# Nanobody design against Halobaculum CheD

The site on the chemotaxis protein CheD, from an unclassified Halobaculum, poses a problem of mixed chemistry. Charged side chains lie among aliphatic ones across helix, loop and strand, so a binder has to cover nonpolar surface without stripping water from charges it cannot pair. All structures and binding effects described here are computed, and none is measured.

Target sequence: MVATDGAVLVTSGLGSCLGVALYHPTTGVGGLLHAMLPEAADRPGADEKFVVDGIDALVDALAAAGAPPDGLHAKVAGAAQMIEFDLGEDAGSVGERNVAAAEAALADRDIPLVDADTGGARGRSLRFETDTGTLHVSYAGGETIVL

Starting nanobody (VHH, 126 residues): QVQLVESGGGLVQAGGSLRLSCAASGRTFSKYNMGWFRQAQGKEREFVATITASGGTPYYTNSVKGRFTISRDDATNTVYLQMNSLKPEDTAIYYCAAGFFLLKDFLQNPRIYAYWGQGTQVTVSS

Modelled complex:
Amino acid sequence: MVATDGAVLVTSGLGSCLGVALYHPTTGVGGLLHAMLPEAADRPGADEKFVVDGIDALVDALAAAGAPPDGLHAKVAGAAQMIEFDLGEDAGSVGERNVAAAEAALADRDIPLVDADTGGARGRSLRFETDTGTLHVSYAGGETIVL
Amino acid sequence: QVQLVESGGGLVQAGGSLRLSCAASGRTFSKYNMGWFRQAQGKEREFVATITASGGTPYYTNSVKGRFTISRDDATNTVYLQMNSLKPEDTAIYYCAAGFFLLKDFLQNPRIYAYWGQGTQVTVSS
């Protein structure tokens, strides 16, 4: 979740889930969140399961690792809509809510969103290089883009 | 990773016009929403105008609507602010900013724009 200097963080299986990469450009400290739902709202689960609570926890962990909040930048990816299916409609609604929750939470903390790759109908896997802030997005089927 | 340089500021009589330019270099300009903010002496930086990356849709603060026009040229990586019918109240340092946001609710919030120019002074004399 959090890495110092030179680490590569990976996560896979992002359907309607949202990946949130936070990084501090000058220290090379960064972290990667894989969240499933917008916010806890009395639901049980670790903070990382939720976009809002997960971003809070990630910001705190990055500060403890030497990356103060004032210099953080964000990239997000995921939140696909799987709409050919019953799960697709629910997943699309969850994905849209995850994106909205993330953007609101980041704005509330004055963390600029630098790039994003959200929506669509394809699952994603992420590879985040914390020292450069580079986020690689791989789609089902093998296509890769860089944020 | 994006560098922004403003130009075109100066001294102008009330009722006059100026055209500000913002040259962008570095990463892909066309993906960013581009904005102009201004800061008068002793005041906080305030939103003036933003033009979106997708569709090139302009948004303005109420006090400049009908007088200012924001535009962008992605082929030259340049954003413009045409300022007509200038008033002494328009006197400020004008800043170009680049941001990426998915929701329109954040157009006016300077704290979500990731890249900023150094500013250009506009002075409108009465």

Residues are numbered sequentially along each chain, not by an antibody scheme. Mutations are always in the binder, and each trial is compared with the parent, the best design up to that point. The first parent is the starting nanobody, which has no reliably modelled position on CheD.

Trial 1. Y115K, in CDR3, is predicted to be harmful. An aromatic ring gives way to a flexible, positively charged chain. Neither version docks reliably, so no contact explains the result, and the parent stays.

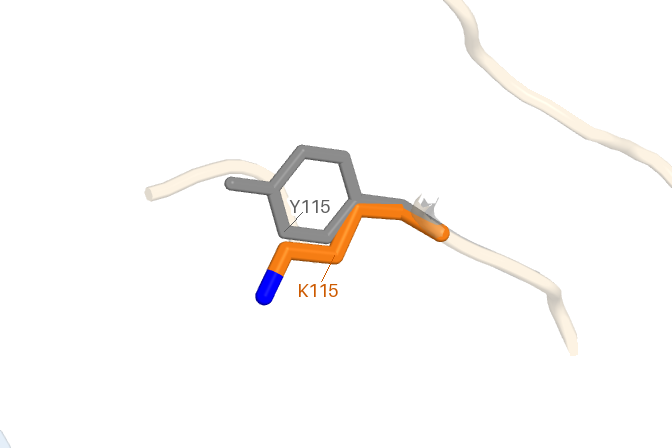
Y115K with the old binder overlaid on the new pose, the old side chain gray and the new one orange; target residues, blue in the close-ups, are too distant to be drawn here. These views use one predicted model apiece and draw its polar contacts as dashes; the text follows the consensus of the predictions, so the two can differ.

Trial 2. K31L+F100G, in CDR1 and CDR3 respectively, is predicted to destabilize the complex. The pair removes a positive charge and a large ring, and glycine may also loosen the loop. The binding geometry remains uncertain, so neither change can be singled out. Both are dropped.

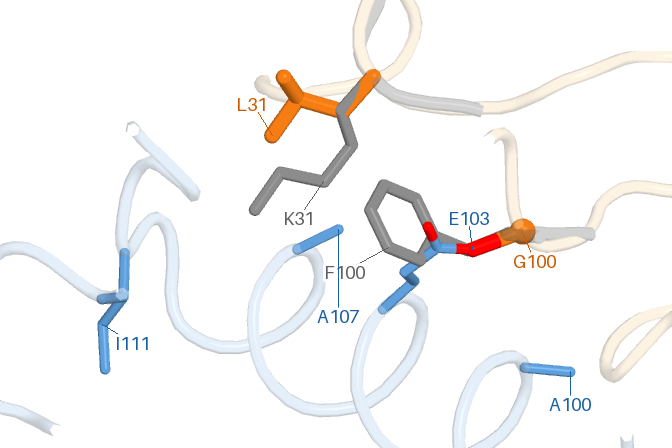
K31L+F100G, with the old binder overlaid on the new pose, and target Ala100, Glu103, Ala107 and Ile111.

Trial 3. With L102F+R111L, both in CDR3, the predicted effect is harmful. The loop becomes more hydrophobic and loses a charge, but it still finds no well-defined place on the target. The parent is kept.

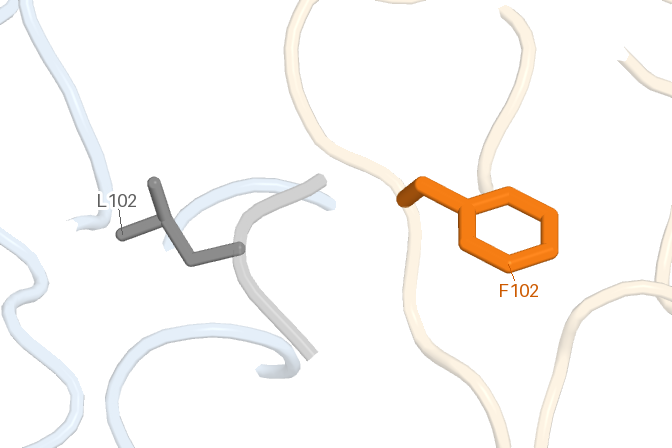
L102F in an overlay of the old binder on the new pose, with no target residue near enough to draw.

Trial 4. F100M+I112L, also in CDR3, is predicted to be harmful. Both positions stay nonpolar, with a flexible chain replacing the ring at 100 and the branch point moving outward at 112. There are no trustworthy contacts to interpret, and the pair is discarded.

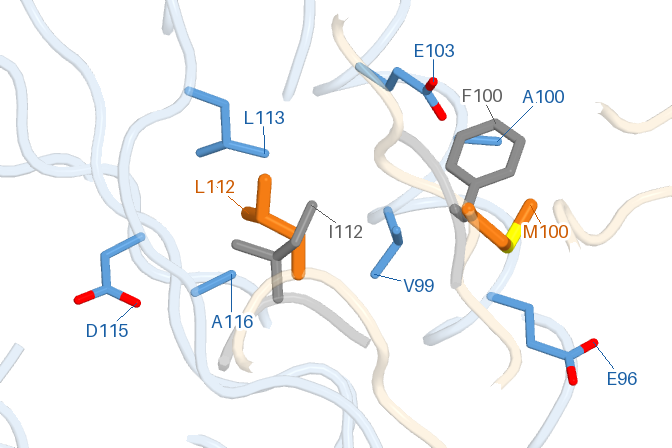
F100M+I112L, with the old binder overlaid on the new pose, and target residues including Val99, Glu103, Leu113 and Asp115.

Trial 5. R111I, alone in CDR3, is predicted to destabilize the complex and is not kept. As in trial 3, an aliphatic residue replaces the binder's Arg111. Losing a positive charge could matter against an acidic target, though the pose is too uncertain to show it.

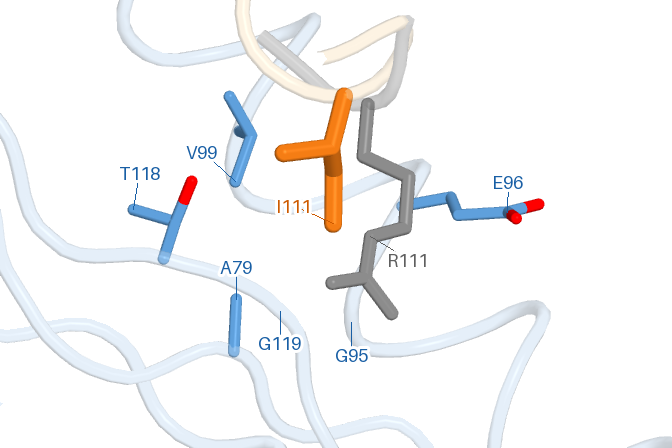
R111I, with the old binder overlaid on the new pose, and target residues including Gly95, Glu96, Val99 and Thr118.

Trial 6. For F106W+R111E in CDR3, the prediction is a harmful effect. The ring at 106 grows and the charge at 111 reverses. Repulsion from the target's carboxylates is plausible, but the docking again gives no firm evidence. The parent is unchanged.

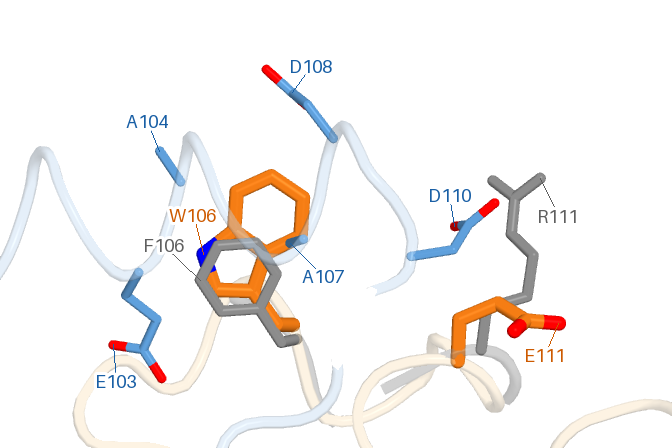
F106W+R111E with target Glu103, Ala104, Ala107, Asp108 and Asp110.

Trial 7. F106L+R111E, at the same CDR3 positions, is predicted to be harmful and is set aside. A smaller side chain at 106 also leaves the pose unresolved. Every variant that replaces the binder's Arg111 has fared worse, which suggests, tentatively, that the arginine is useful.

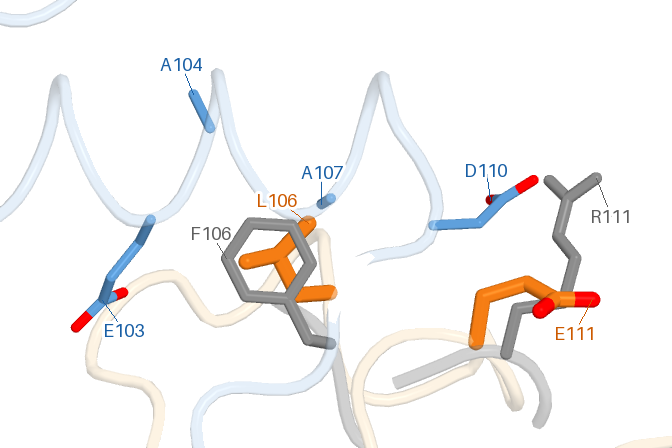
F106L+R111E with target Glu103, Ala104, Ala107 and Asp110.

Trial 8. K31R+I112L, in CDR1 and CDR3, is predicted to stabilize the complex greatly, and this design becomes the parent. A well-defined pose now appears. The binder's Arg31 forms a salt bridge with target Asp115 and a hydrogen bond to the backbone of target Ala116, while its Leu112 rests against target Ala107 and Asp110. Arginine's broad guanidinium group can serve a carboxylate and a backbone carbonyl together more readily than lysine's amine, which may help fix the pose. Neither mutation is tested alone, and I112L did not help alongside F100M, so the credit belongs to the pair.

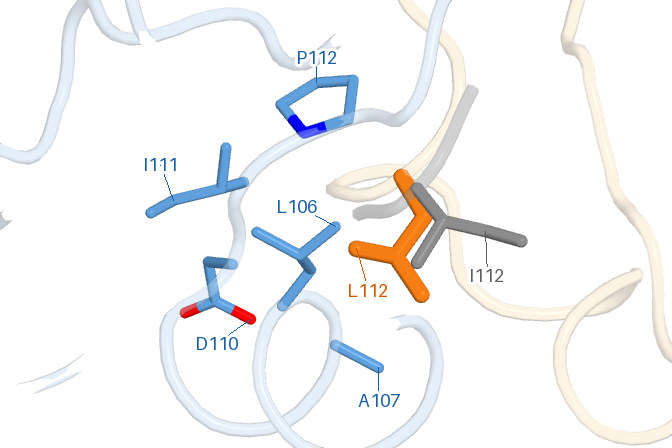
I112L with target Leu106, Ala107, Asp110, Ile111 and Pro112.

Trial 9. F106Y+A114Y, both in CDR3, is predicted to be very harmful. In the parent, the binder's Phe106 lies against target Glu103 and Ala107 on the helix, and its Ala114 meets target Pro112 in the adjoining loop. With both tyrosines, the defined pose is lost. A buried hydroxyl at 106 or excess bulk at 114 could be responsible, and this trial cannot separate them. Neither is kept.

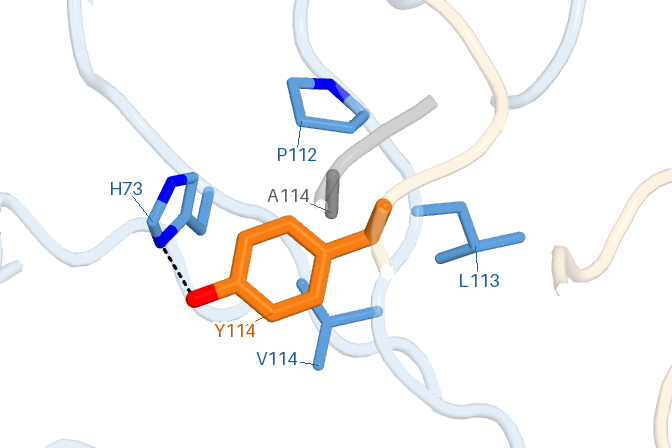
A114Y with target His73, Pro112, Leu113 and Val114.

Trial 10. Y115F, in CDR3, is predicted to be helpful and joins the parent. The binder's Tyr115 only grazes target Val114, whereas Phe115 settles against it. In CDR1, the binder's Tyr32 also gains a hydrogen bond to that valine's backbone. Removing the hydroxyl probably lets the ring sit closer to the nonpolar side chain. A preference for a nonpolar residue here would also fit the poor result with lysine in trial 1.

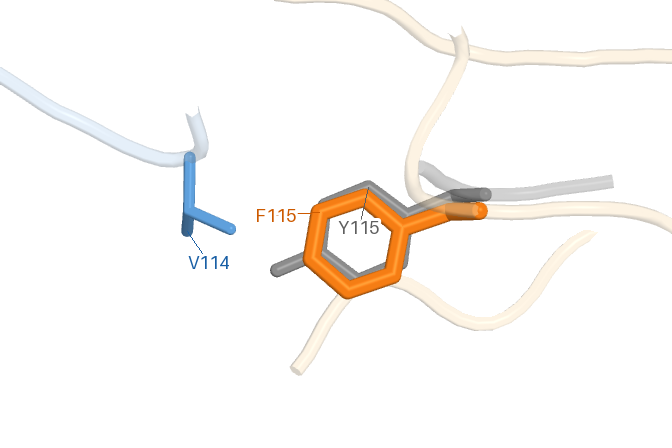
Y115F with target Val114.

Trial 11. R27H+F100I, in CDR1 and CDR3, is predicted to destabilize the complex severely. The binder's Arg27 forms a salt bridge with target Asp115, despite lying near the like charge of target Lys75, while His27 holds no lasting contact. The binder's Phe100 spans target Leu113, Val114, Asp115 and Ala116, but Ile100 no longer reaches Ala116, and Arg31 loses its hydrogen bond there. New contacts from binder Leu102 to target Val99 and binder Phe106 to target Ala104 evidently do not compensate. Either mutation may contribute, and both are dropped.

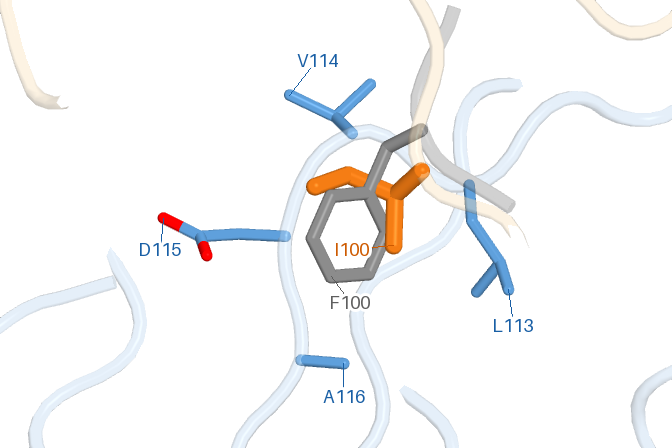
F100I with target Leu113, Val114, Asp115 and Ala116.

Trial 12. With F101Y+L103F in CDR3, the predicted effect is strongly harmful. The binder's Phe101 only brushes target Glu103, whereas Tyr101 contacts target Glu103, Ala107, Pro112 and Leu113 and hydrogen bonds to the backbone of Ala107 and Ile111. Binder Phe103 keeps the leucine's packing and backbone hydrogen bond with target Glu103, and adds target Val99 and Ala100. Elsewhere, binder Phe106 gains target Ala104, and binder Ala114 shifts from target Pro112 to Val114. The hydrogen bond from binder Tyr32 disappears, as does the contact of binder Leu102 with target Leu113. The larger side chains may displace the loops from a better fit, although the contacts alone do not explain so large a penalty. The parent stands.

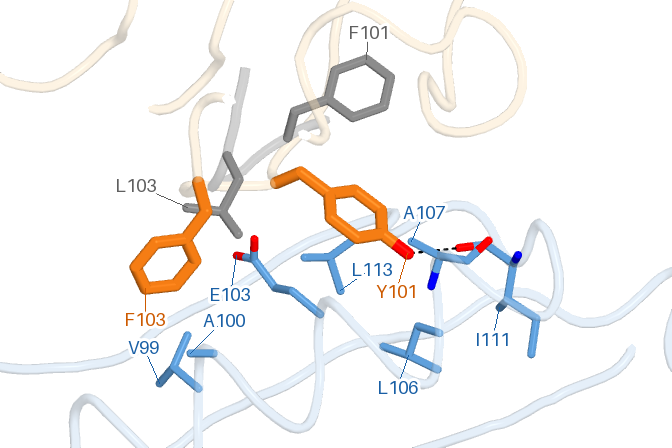
F101Y+L103F with target residues including Val99, Glu103, Ala107, Ile111 and Leu113.

Trial 13. T28S+F106Y, in CDR1 and CDR3, is predicted to be harmful and is not adopted. Neither threonine nor serine at 28 has a persistent target contact, and the binder's Tyr106 meets target Glu103 and Ala107 just as phenylalanine does. The contacts therefore give no explanation. Desolvating the added hydroxyl may be costly, but an indirect effect of Ser28 is also possible.

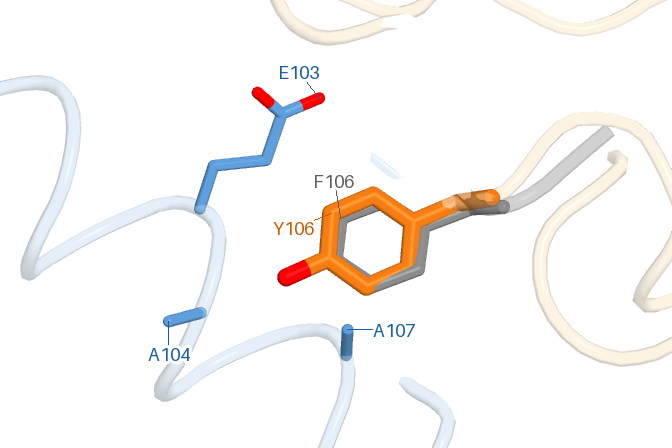
F106Y with target Glu103, Ala104 and Ala107.

Trial 14. T28S+F100I, in CDR1 and CDR3, is predicted to destabilize the complex greatly, so the parent is retained. Binder Ser28 again stays off the target. Ile100 keeps target Leu113 and Asp115 but gives up Val114 and Ala116, and binder Arg31 again loses its backbone hydrogen bond. Binder Gln1 and Leu102 pick up target Val114 and Val99, respectively. F100I is never tested alone, but the losses shared with trial 11 suggest that a short, branched side chain cannot replace the flat ring along this stretch.

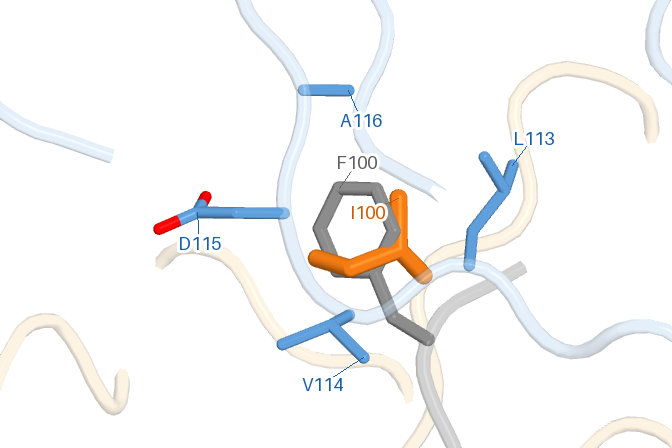
F100I with target Leu113, Val114, Asp115 and Ala116.

Trial 15. A114Y, alone in CDR3, is predicted to be very harmful and is discarded. The binder's Ala114 fits against target Pro112, and with tyrosine the nanobody can no longer be placed reliably. The likely reason is that a methyl group fits where a ring does not. This mutation could by itself account for trial 9, although the parent there lacked Y115F.

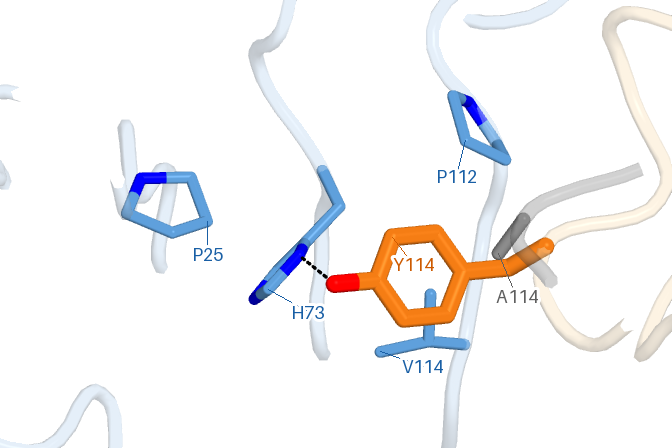
A114Y with target Pro25, His73, Pro112 and Val114.

The best design overall is the one from trial 10, carrying K31R+I112L+Y115F. It is predicted to bind far better than the starting nanobody, and its interface is modelled with confidence.

Final sequence: QVQLVESGGGLVQAGGSLRLSCAASGRTFSRYNMGWFRQAQGKEREFVATITASGGTPYYTNSVKGRFTISRDDATNTVYLQMNSLKPEDTAIYYCAAGFFLLKDFLQNPRLYAFWGQGTQVTVSS

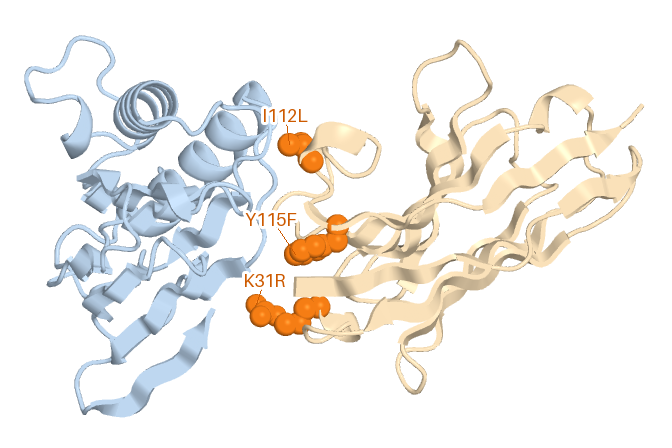
The final complex, with the target pale blue, the binder pale orange and the side chains that differ from the start as orange spheres.

On this target, the predictions favor positive charges facing the aspartates. Binder Arg27 and Arg31 pair with target Asp115, and binder Arg111 pairs with target Asp110. Backbone hydrogen bonds add to these: binder Arg31 and Tyr32 reach the main chain of target Ala116 and Val114, while the main chain of binder Leu102 and Leu103 engages target Glu103.

Around these polar contacts, the predictions favor nonpolar side chains of the right size. The binder's Phe100 covers target Leu113 through Ala116, and its Phe115 meets target Val114. Along the target's helix and the following loop, the favored binder residues are leucine at 102, 103 and 112, phenylalanine at 106 and a small alanine at 114.

The clearest change to avoid is a bulky ring at binder position 114. The predictions also disfavor a hydroxyl or a positive charge at 115 and, less certainly, the loss of Arg111. Replacing Arg27 or Phe100, enlarging 101 and 103, and putting tyrosine at 106 all look unfavorable, though each is seen only in combination. Added contacts are not in themselves a predicted gain, particularly when the hydrogen bonds to the target's backbone at Val114 or Ala116 are lost along the way.